# Pairing with a strand edge on a haloarchaeal proteasome

The open edge of a β-sheet offers backbone hydrogen bonds that almost any strand could make, so a specific partner must also suit the side chains around it. On this target, from the proteasome endopeptidase complex of Halobacteriales, those side chains are a short nonpolar stretch bordered by charges. The binder is a 71-residue miniprotein. All structures and binding effects described here are computed, not measured.

Target sequence: MATVLGIRCDDGAVLAGDRRATVGGTVRSDAVRRVFDYDDAAAAVAGDVGAIEEFDRRFDSELRGDRLERDEPVHIDRIARTAADLAGEIGVDGLVAGTDSDGNAALREIGSDGLVLASDATALGSGASVAYGRLEDADAEASLDDTETLARETLSVVAERDPDTGSNIDVLRFEGTD

Starting binder: HLSVPERLRRVREAFRANPGAQLLGYPEKNPDGTYDVEVIVRTKAGREQVFRFRGITPAEFRYVMRELRAR

Backbone model:
Amino acid sequence: MATVLGIRCDDGAVLAGDRRATVGGTVRSDAVRRVFDYDDAAAAVAGDVGAIEEFDRRFDSELRGDRLERDEPVHIDRIARTAADLAGEIGVDGLVAGTDSDGNAALREIGSDGLVLASDATALGSGASVAYGRLEDADAEASLDDTETLARETLSVVAERDPDTGSNIDVLRFEGTD
Amino acid sequence: HLSVPERLRRVREAFRANPGAQLLGYPEKNPDGTYDVEVIVRTKAGREQVFRFRGITPAEFRYVMRELRAR
């Protein structure tokens, strides 16, 4: 298992995730990529490594197709619906960032069973409960820099407490259209 | 006037009764520090059941969000 998280603030959102994969308590990798940038969307994905890779390929393809065919900007509700459909087909959980109709950054938690939750701060995976203890300190009016610092500090604490969460992390800053 | 746990039970019953449905949650913080949460169960056919938690305390809000995640 692993840990991914997302935090929204006034200037945008930060997505972060570790790179560890474990099977039966044994570390199999510290090089797994879980955080992806799709230009007008971003995702942090939890699940089996092959499933994460499949989600990345298919989500990227769907978003590129939408950009070619749409007459309007793709906003977070449509992005999240696409992610939720794929997550259900593939068997992953995750969170996505995008923009709302006002141009502000937004986060959605996505479950493979059809869950779509709007949230300002979300964590998934084996370290989620530890992460939530620190995410209560998130300030929606904080800068992206301060929000990134909180995300990095949170995963550092999780890595110390959760053997399934590695200390190598990916961090992505997502800005709204402003 | 259902309690928060009773309303959550109704949400779960609706979600589990509709295979392939989406469970959508939209929290909003009020100026007085309470929260509203709108929860929607949307079937594949597009029919929606709406459950509203209005003016709940921060502790109730954390409970609702935790339970929705656990569904």
């Amino acid at each position: 298992m692993a840990t991914v998280l997302g935090i929204r603030c006034d200037d945008g959102a930060v997505l972060a995730g570790d790179r560890r994969a474990t099977v039966g308590g044994t570390v199999r990798s510290d090089a797994v990529r879980r955080v992806f940038d799709y230009d007008d969307a971003a995702a942090a994905v939890a699940g089996d490594v092959g499933a994460i890779e499949e989600f990345d390929r298919r989500f990227d393809s769907e978003l590129r197709g939408d950009r070619l065919e749409r007459d309007e900007p793709v906003h977070i509700d449509r992005i999240a619906r696409t992610a939720a459909d794929l997550a259900g087909e593939i068997g992953v959980d995750g969170l996505v960032a995008g923009t709302d109709s006002d141009g502000n950054a937004a986060l959605r938690e996505i479950g493979s069973d059809g869950l779509v939750l709007a949230s300002d701060a979300t964590a998934l995976g084996s370290g989620a409960s530890v992460a939530y203890g620190r995410l209560e300190d998130a300030d929606a009016e904080a800068s992206l820099d301060d929000t990134e610092t909180l995300a990095r500090e949170t995963l550092s604490v999780v890595a110390e407490r959760d053997p399934d969460t590695g200390s190598n992390i990916d961090v992505l800053r997502f800005e709204g259209t402003d | 006037h259902l309690s928060v746990p009773e309303r959550l039970r109704r949400v779960r019953e609706a979600f589990r009764a509709n295979p392939g449905a989406q469970l959508l949650g939209y929290p909003e913080k009020n100026p007085d520090g309470t929260y509203d949460v709108e929860v929607i169960v949307r079937t594949k056919a597009g029919r929606e059941q709406v459950f509203r938690f209005r003016g709940i305390t921060p502790a109730e809000f954390r409970y609702v969000m935790r339970e929705l995640r656990a569904r």

At the start, Leu23 and Gly25 in the binder's first strand pair with the backbone of target Gly114, Val116 and Ala118. The binder's second helix lays Met65, Leu68 and Arg69 against target Leu117, while binder Arg69 and Arg71 form salt bridges to target Glu109 and Asp113, respectively. Each round edits the incumbent, the best design so far, and is compared with it.

## Round 1: Leu23 to Val, Leu24 to Lys, Arg71 to Lys

Together these edits are a large predicted loss for binding. No reliable complex emerges, and the incumbent stays. Valine shortens the side chain resting on target Leu115, Lys24 puts a charge where leucine covered target Val116, and Lys71 replaces the guanidinium paired with target Asp113. Any of these could be responsible.

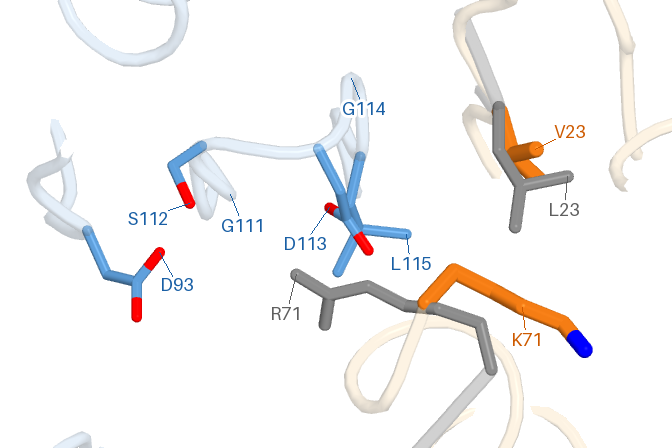
Arg71 to Lys and Leu23 to Val, overlaid on the earlier pose near target Asp113 and Leu115, with old side chains gray, new ones orange and target residues blue. These views use one predicted model apiece and draw its polar contacts as dashes; the text counts only contacts that most of the models share.

## Round 2: Leu24 to Tyr

Leu24 to Tyr is predicted to be strongly favorable for binding, and the variant becomes the incumbent. Tyrosine still packs on target Val116, and binder Arg42, on the second strand, now packs against target Arg81. The broad ring may cover the valine better and help arrange these arginines, which can stack despite their like charges.

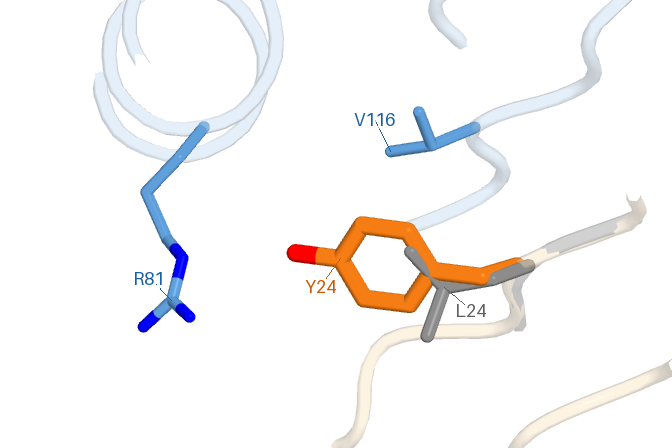
Leu24 to Tyr, with target Arg81 and Val116.

## Round 3: Tyr24 to Glu, Tyr26 to Phe, Met65 to Glu

Computed binding strength for this variant seems far lower than for the incumbent, which stays. The model finds no dependable pose. The glutamates replace side chains packed on target Val116 and Leu117, and burying charge there is probably costly. Position 26, only grazing target Arg108 and Ala118, also loses its hydroxyl.

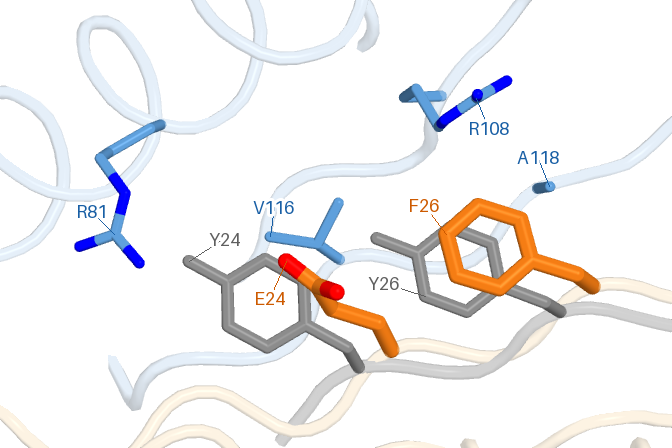
Tyr26 to Phe and Tyr24 to Glu, with target Arg81, Arg108, Val116 and Ala118.

## Round 4: Gly25 to Trp

Gly25 to Trp is a large modelled loss for binding and is not kept. The glycine pairs with the backbone of target Val116 and Ala118, whereas the variant has no convincing placement. In these surroundings, the bulky indole may be hard to accommodate.

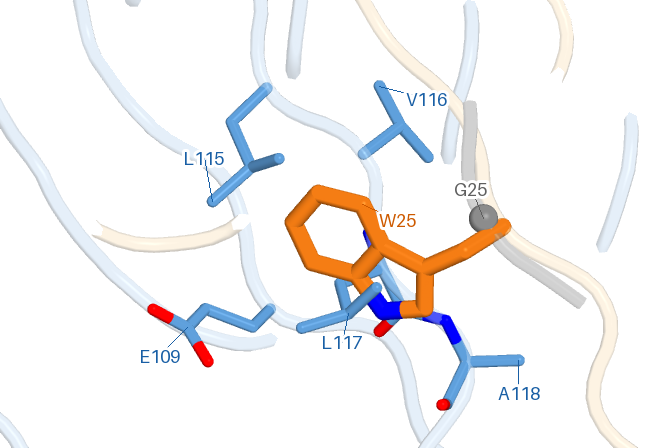
Gly25 to Trp, overlaid on the earlier pose beside target Val116, Leu117 and Ala118.

## Round 5: Tyr24 to Phe, Gly25 to Leu, Arg69 to Tyr, Arg71 to Met

This set is predicted to be very unfavorable for binding and is dropped. Its pose is uncertain. Neither tyrosine nor methionine can replace the salt bridges to target Glu109 and Asp113, a plausible cost, though the simultaneous strand edits prevent assigning blame.

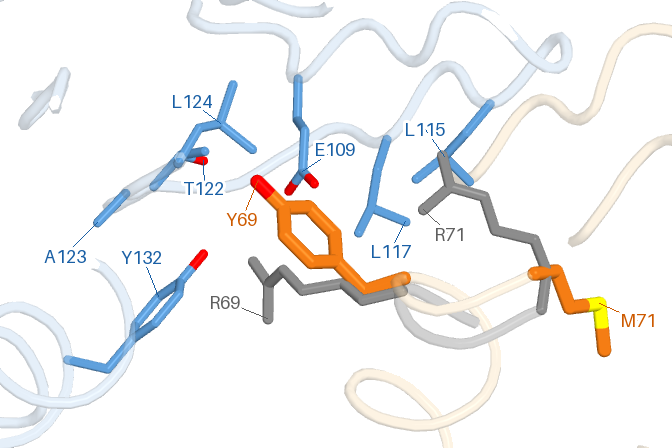
Arg69 to Tyr and Arg71 to Met, overlaid on the earlier pose near target Glu109, Leu115, Leu117 and Tyr132.

## Round 6: Phe15 to Asn, Tyr26 to Ser, Leu68 to Phe, Arg71 to Lys

Predicted binding for this variant falls far below that of the incumbent, which stands. No settled complex is found. Two aromatic rings at the margin of the interface give way to small polar groups, a rigid ring replaces the leucine on target Leu117, and the partner of target Asp113 changes. Their effects cannot be separated.

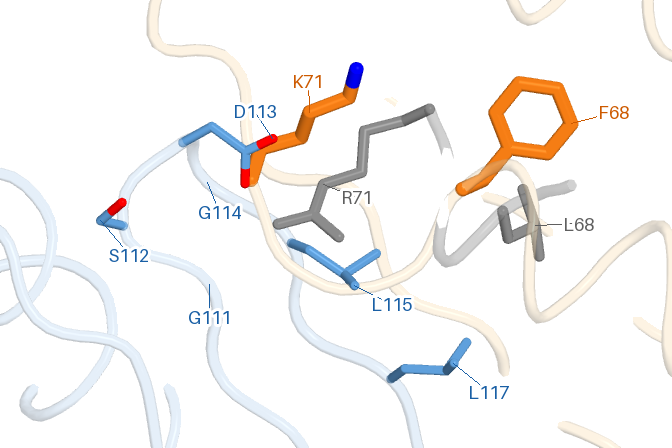
Arg71 to Lys and Leu68 to Phe, overlaid on the earlier pose near target Asp113, Leu115 and Leu117.

## Round 7: Phe15 to Leu, Gln22 to Leu, Arg42 to Val, Leu68 to Ala

These edits are a heavy computed loss for binding and are discarded. The variant does not dock reliably. Leu22 cannot make glutamine's hydrogen bond to target Asp85, and Val42 and Ala68 probably have less reach toward target Arg81 and Leu117.

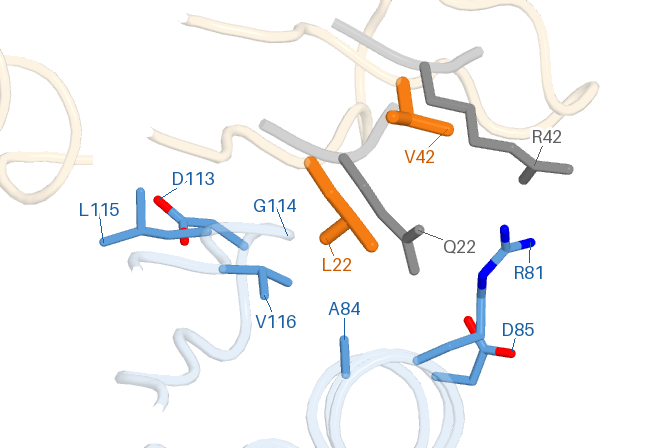
Gln22 to Leu and Arg42 to Val, overlaid on the earlier pose near target Arg81, Ala84 and Asp85.

## Round 8: Asn18 to Gln, Tyr24 to Leu, Phe61 to His

This combination is modelled as strongly unfavorable for binding, so the incumbent remains. Leu24 still touches target Val116 and binder Phe15 now packs on target Asp113, but binder Arg42 loses its packing on target Arg81. Positions 18 and 61 make no lasting target contact. The reversal of round 2 is therefore the likeliest cause.

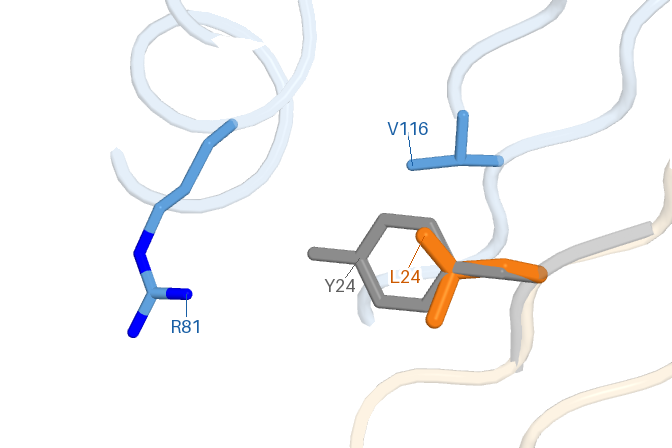
Tyr24 to Leu, with target Arg81 and Val116.

## Round 9: Leu23 to Trp, Tyr24 to Leu, Arg42 to Tyr

Binding for this variant is expected to be much weaker than for the incumbent, and it is set aside. No trustworthy pose results. Besides giving up Tyr24 and the arginine facing target Arg81, it places an indole where leucine rests on target Leu115, possibly crowding the strand pairing.

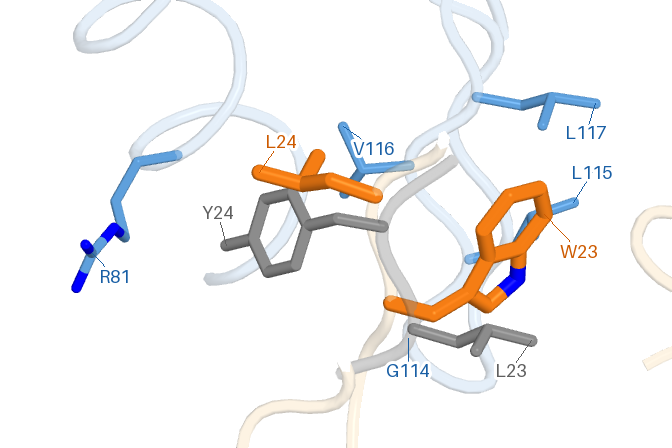
Leu23 to Trp and Tyr24 to Leu, overlaid on the earlier pose near target Arg81, Leu115 and Val116.

## Round 10: Phe15 to Trp, Gly25 to Trp, Phe61 to His

These edits are a predicted gain for binding, and all are carried forward. Trp15, on the first helix, packs on target Asp113 and Leu115, where phenylalanine only brushed the aspartate. Trp25 preserves the backbone pairing and covers target Leu117. Binder Tyr26 gains packing on target Arg108 and Val116, and binder Leu68 on target Leu115, while binder Pro27 and Arg69 lose theirs on target Ala118 and Leu117.

Since Trp25 alone fared badly in round 4, its value appears to depend on its companions. His61 has no steady target contact but might make room within the binder.

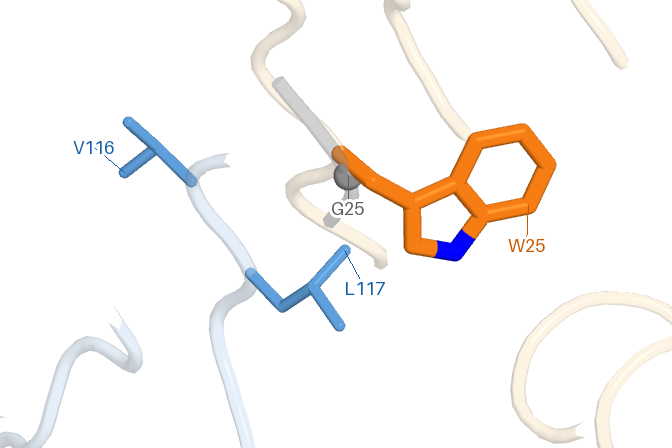
Gly25 to Trp, with target Val116 and Leu117.

## Round 11: Trp15 to Ile, Tyr26 to Lys, Arg71 to Met

This trio is computed to be highly unfavorable for binding and is not adopted. The complex is poorly defined. Lys26 puts a positive charge where tyrosine hydrogen-bonded to target Arg108, inviting repulsion. Ile15 and Met71 also remove the indole and the salt bridge at target Asp113.

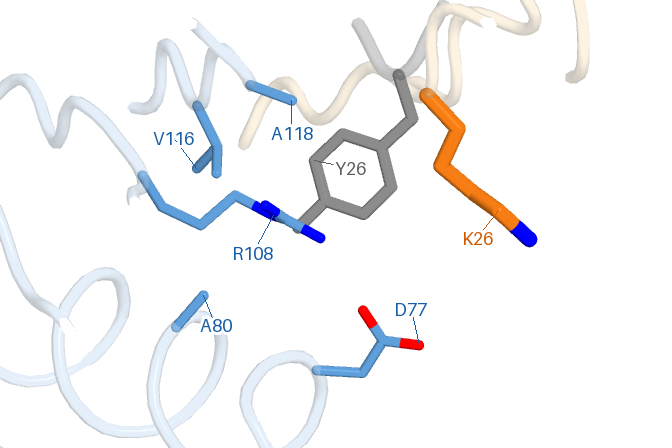
Tyr26 to Lys, overlaid on the earlier pose near target Arg108, Val116 and Ala118.

## Round 12: Asn18 to Gln, Arg47 to Glu, Gly55 to Ala, Tyr63 to Glu

Predicted binding strength for this variant seems higher than for the incumbent, which it replaces. The edits lie in a loop, the third strand and the second helix, and none touches the target steadily before or after. The contacts do not explain the gain.

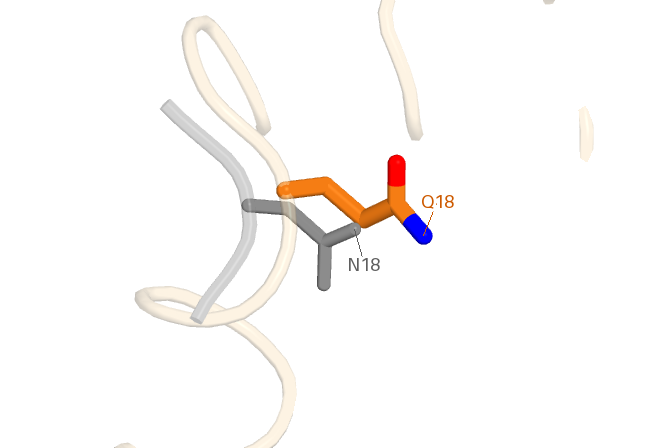
Asn18 to Gln, with no target residue close enough to draw.

## Round 13: Trp25 to Ala

Trp25 to Ala is a modelled loss for binding, so tryptophan stays. Alanine keeps the backbone pairing but no longer packs on target Leu117, although binder Arg69 regains packing there and on target Glu109. The hydrogen bonds from binder Trp15 to the target Asp113 backbone and from binder Tyr26 to target Arg108 also disappear. In this setting, the indole seems both to cover the leucine and to steady nearby contacts.

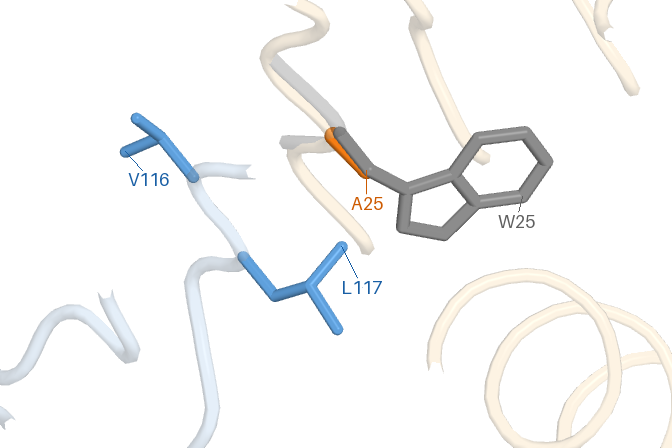
Trp25 to Ala, with target Val116 and Leu117.

## Round 14: Gln22 to Ile

Gln22 to Ile is predicted to be unfavorable for binding and is not retained. Isoleucine keeps the contact with target Gly114 and adds target Ala84, but forfeits the hydrogen bond to target Asp85. Binder Trp15 shifts its hydrogen bond to the target Gly114 backbone, and binder Tyr26 and Arg69 lose theirs to target Arg108 and Ala121. The extra nonpolar contact apparently does not repay these polar losses.

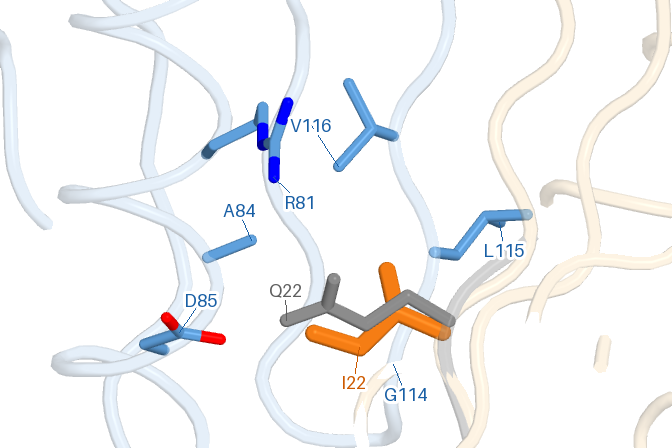
Gln22 to Ile, with target Ala84, Asp85 and Gly114.

## Round 15: Arg69 to Gly

Computed binding strength for the Arg69 to Gly variant seems far lower than for the incumbent, which holds. No credible pose remains. The arginine forms a salt bridge with target Glu109, hydrogen-bonds to target Ser119, Tyr132 and the Ala121 backbone, and packs on that tyrosine. Glycine removes this network and may also loosen the helix.

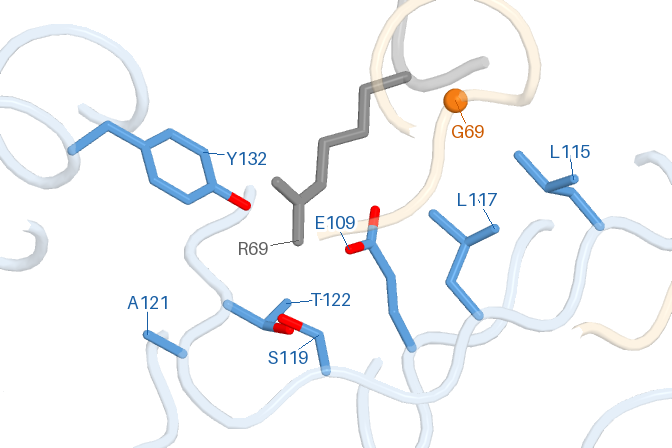
Arg69 to Gly, overlaid on the earlier pose near target Glu109, Ser119, Ala121 and Tyr132.

## Round 16: Trp15 to Tyr, Gln22 to Glu, Trp25 to Ala

These edits are a large predicted loss for binding and are left behind. The variant's placement is unresolved. Ala25 was already costly alone. In addition, Glu22 may repel target Asp85, and Tyr15 offers a smaller ring to target Asp113, Gly114 and Leu115.

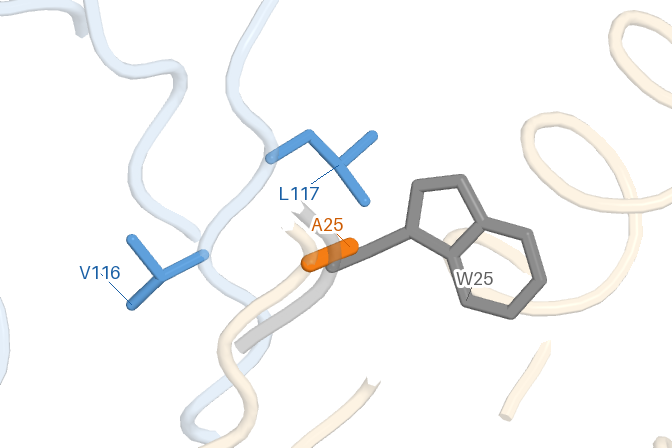
Trp25 to Ala, overlaid on the earlier pose beside target Val116 and Leu117.

## Round 17: Ala21 to Val, Gln22 to Met, Trp25 to Phe, Arg71 to Ser

This set is expected to be sharply unfavorable for binding, and the incumbent stays. No clear pose is obtained. Met22 and Ser71 give up the hydrogen bond to target Asp85 and the salt bridge to target Asp113, while Val21 adds bulk near that second aspartate. Whether phenylalanine alone could cover target Leu117 remains open.

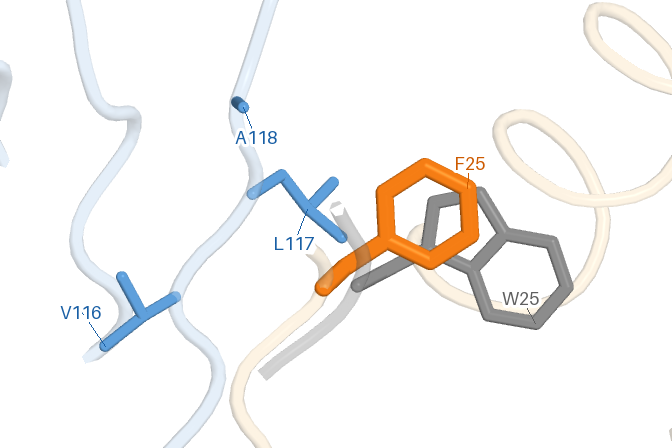
Trp25 to Phe, with target Val116, Leu117 and Ala118.

## The resulting design

The best design is that of round 12, which carries the edits of rounds 2, 10 and 12. Its interface is modelled with confidence, and its predicted binding is far better than at the start.

Final binder: HLSVPERLRRVREAWRAQPGAQLYWYPEKNPDGTYDVEVIVRTKAGEEQVFRFRAITPAEHREVMRELRAR

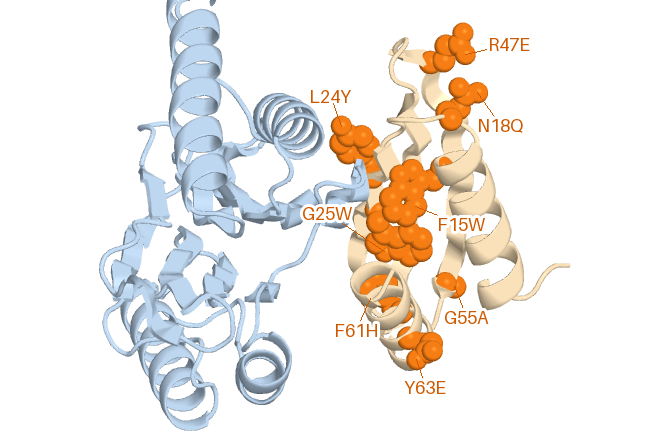
The final complex, with the target pale blue, the binder pale orange and side chains that differ from the start as orange spheres.

## What this target asks of a binder

The predictions favor a strand that pairs with target Gly114, Val116 and Ala118 through binder positions 23 and 25, with nonpolar cover on both faces. On one face, binder Tyr24 and Tyr26 lie on target Val116, and tyrosine clearly outperforms leucine at 24. On the other, binder Trp15, Leu23, Trp25, Met65 and Leu68 cover target Leu115 and Leu117. Trp25 is favored only in context, having succeeded alongside Trp15 and His61.

Around this core, the predictions favor matched polar groups: binder Arg69 for target Glu109 and its neighbors, and binder Gln22 for target Asp85, each supported by a single edit. Binder Arg16 and Arg71 pair with target Asp113, and binder Tyr26 hydrogen-bonds to target Arg108, though these roles are not tested in isolation.

The computed outcomes argue against stripping the side chain at 69, trading the amide at 22 for a hydrocarbon, or adding bulk at 25 without regard to its neighbors. Less certainly, since such edits came only in groups, they discourage placing charges at 24 or 65 and replacing Arg71.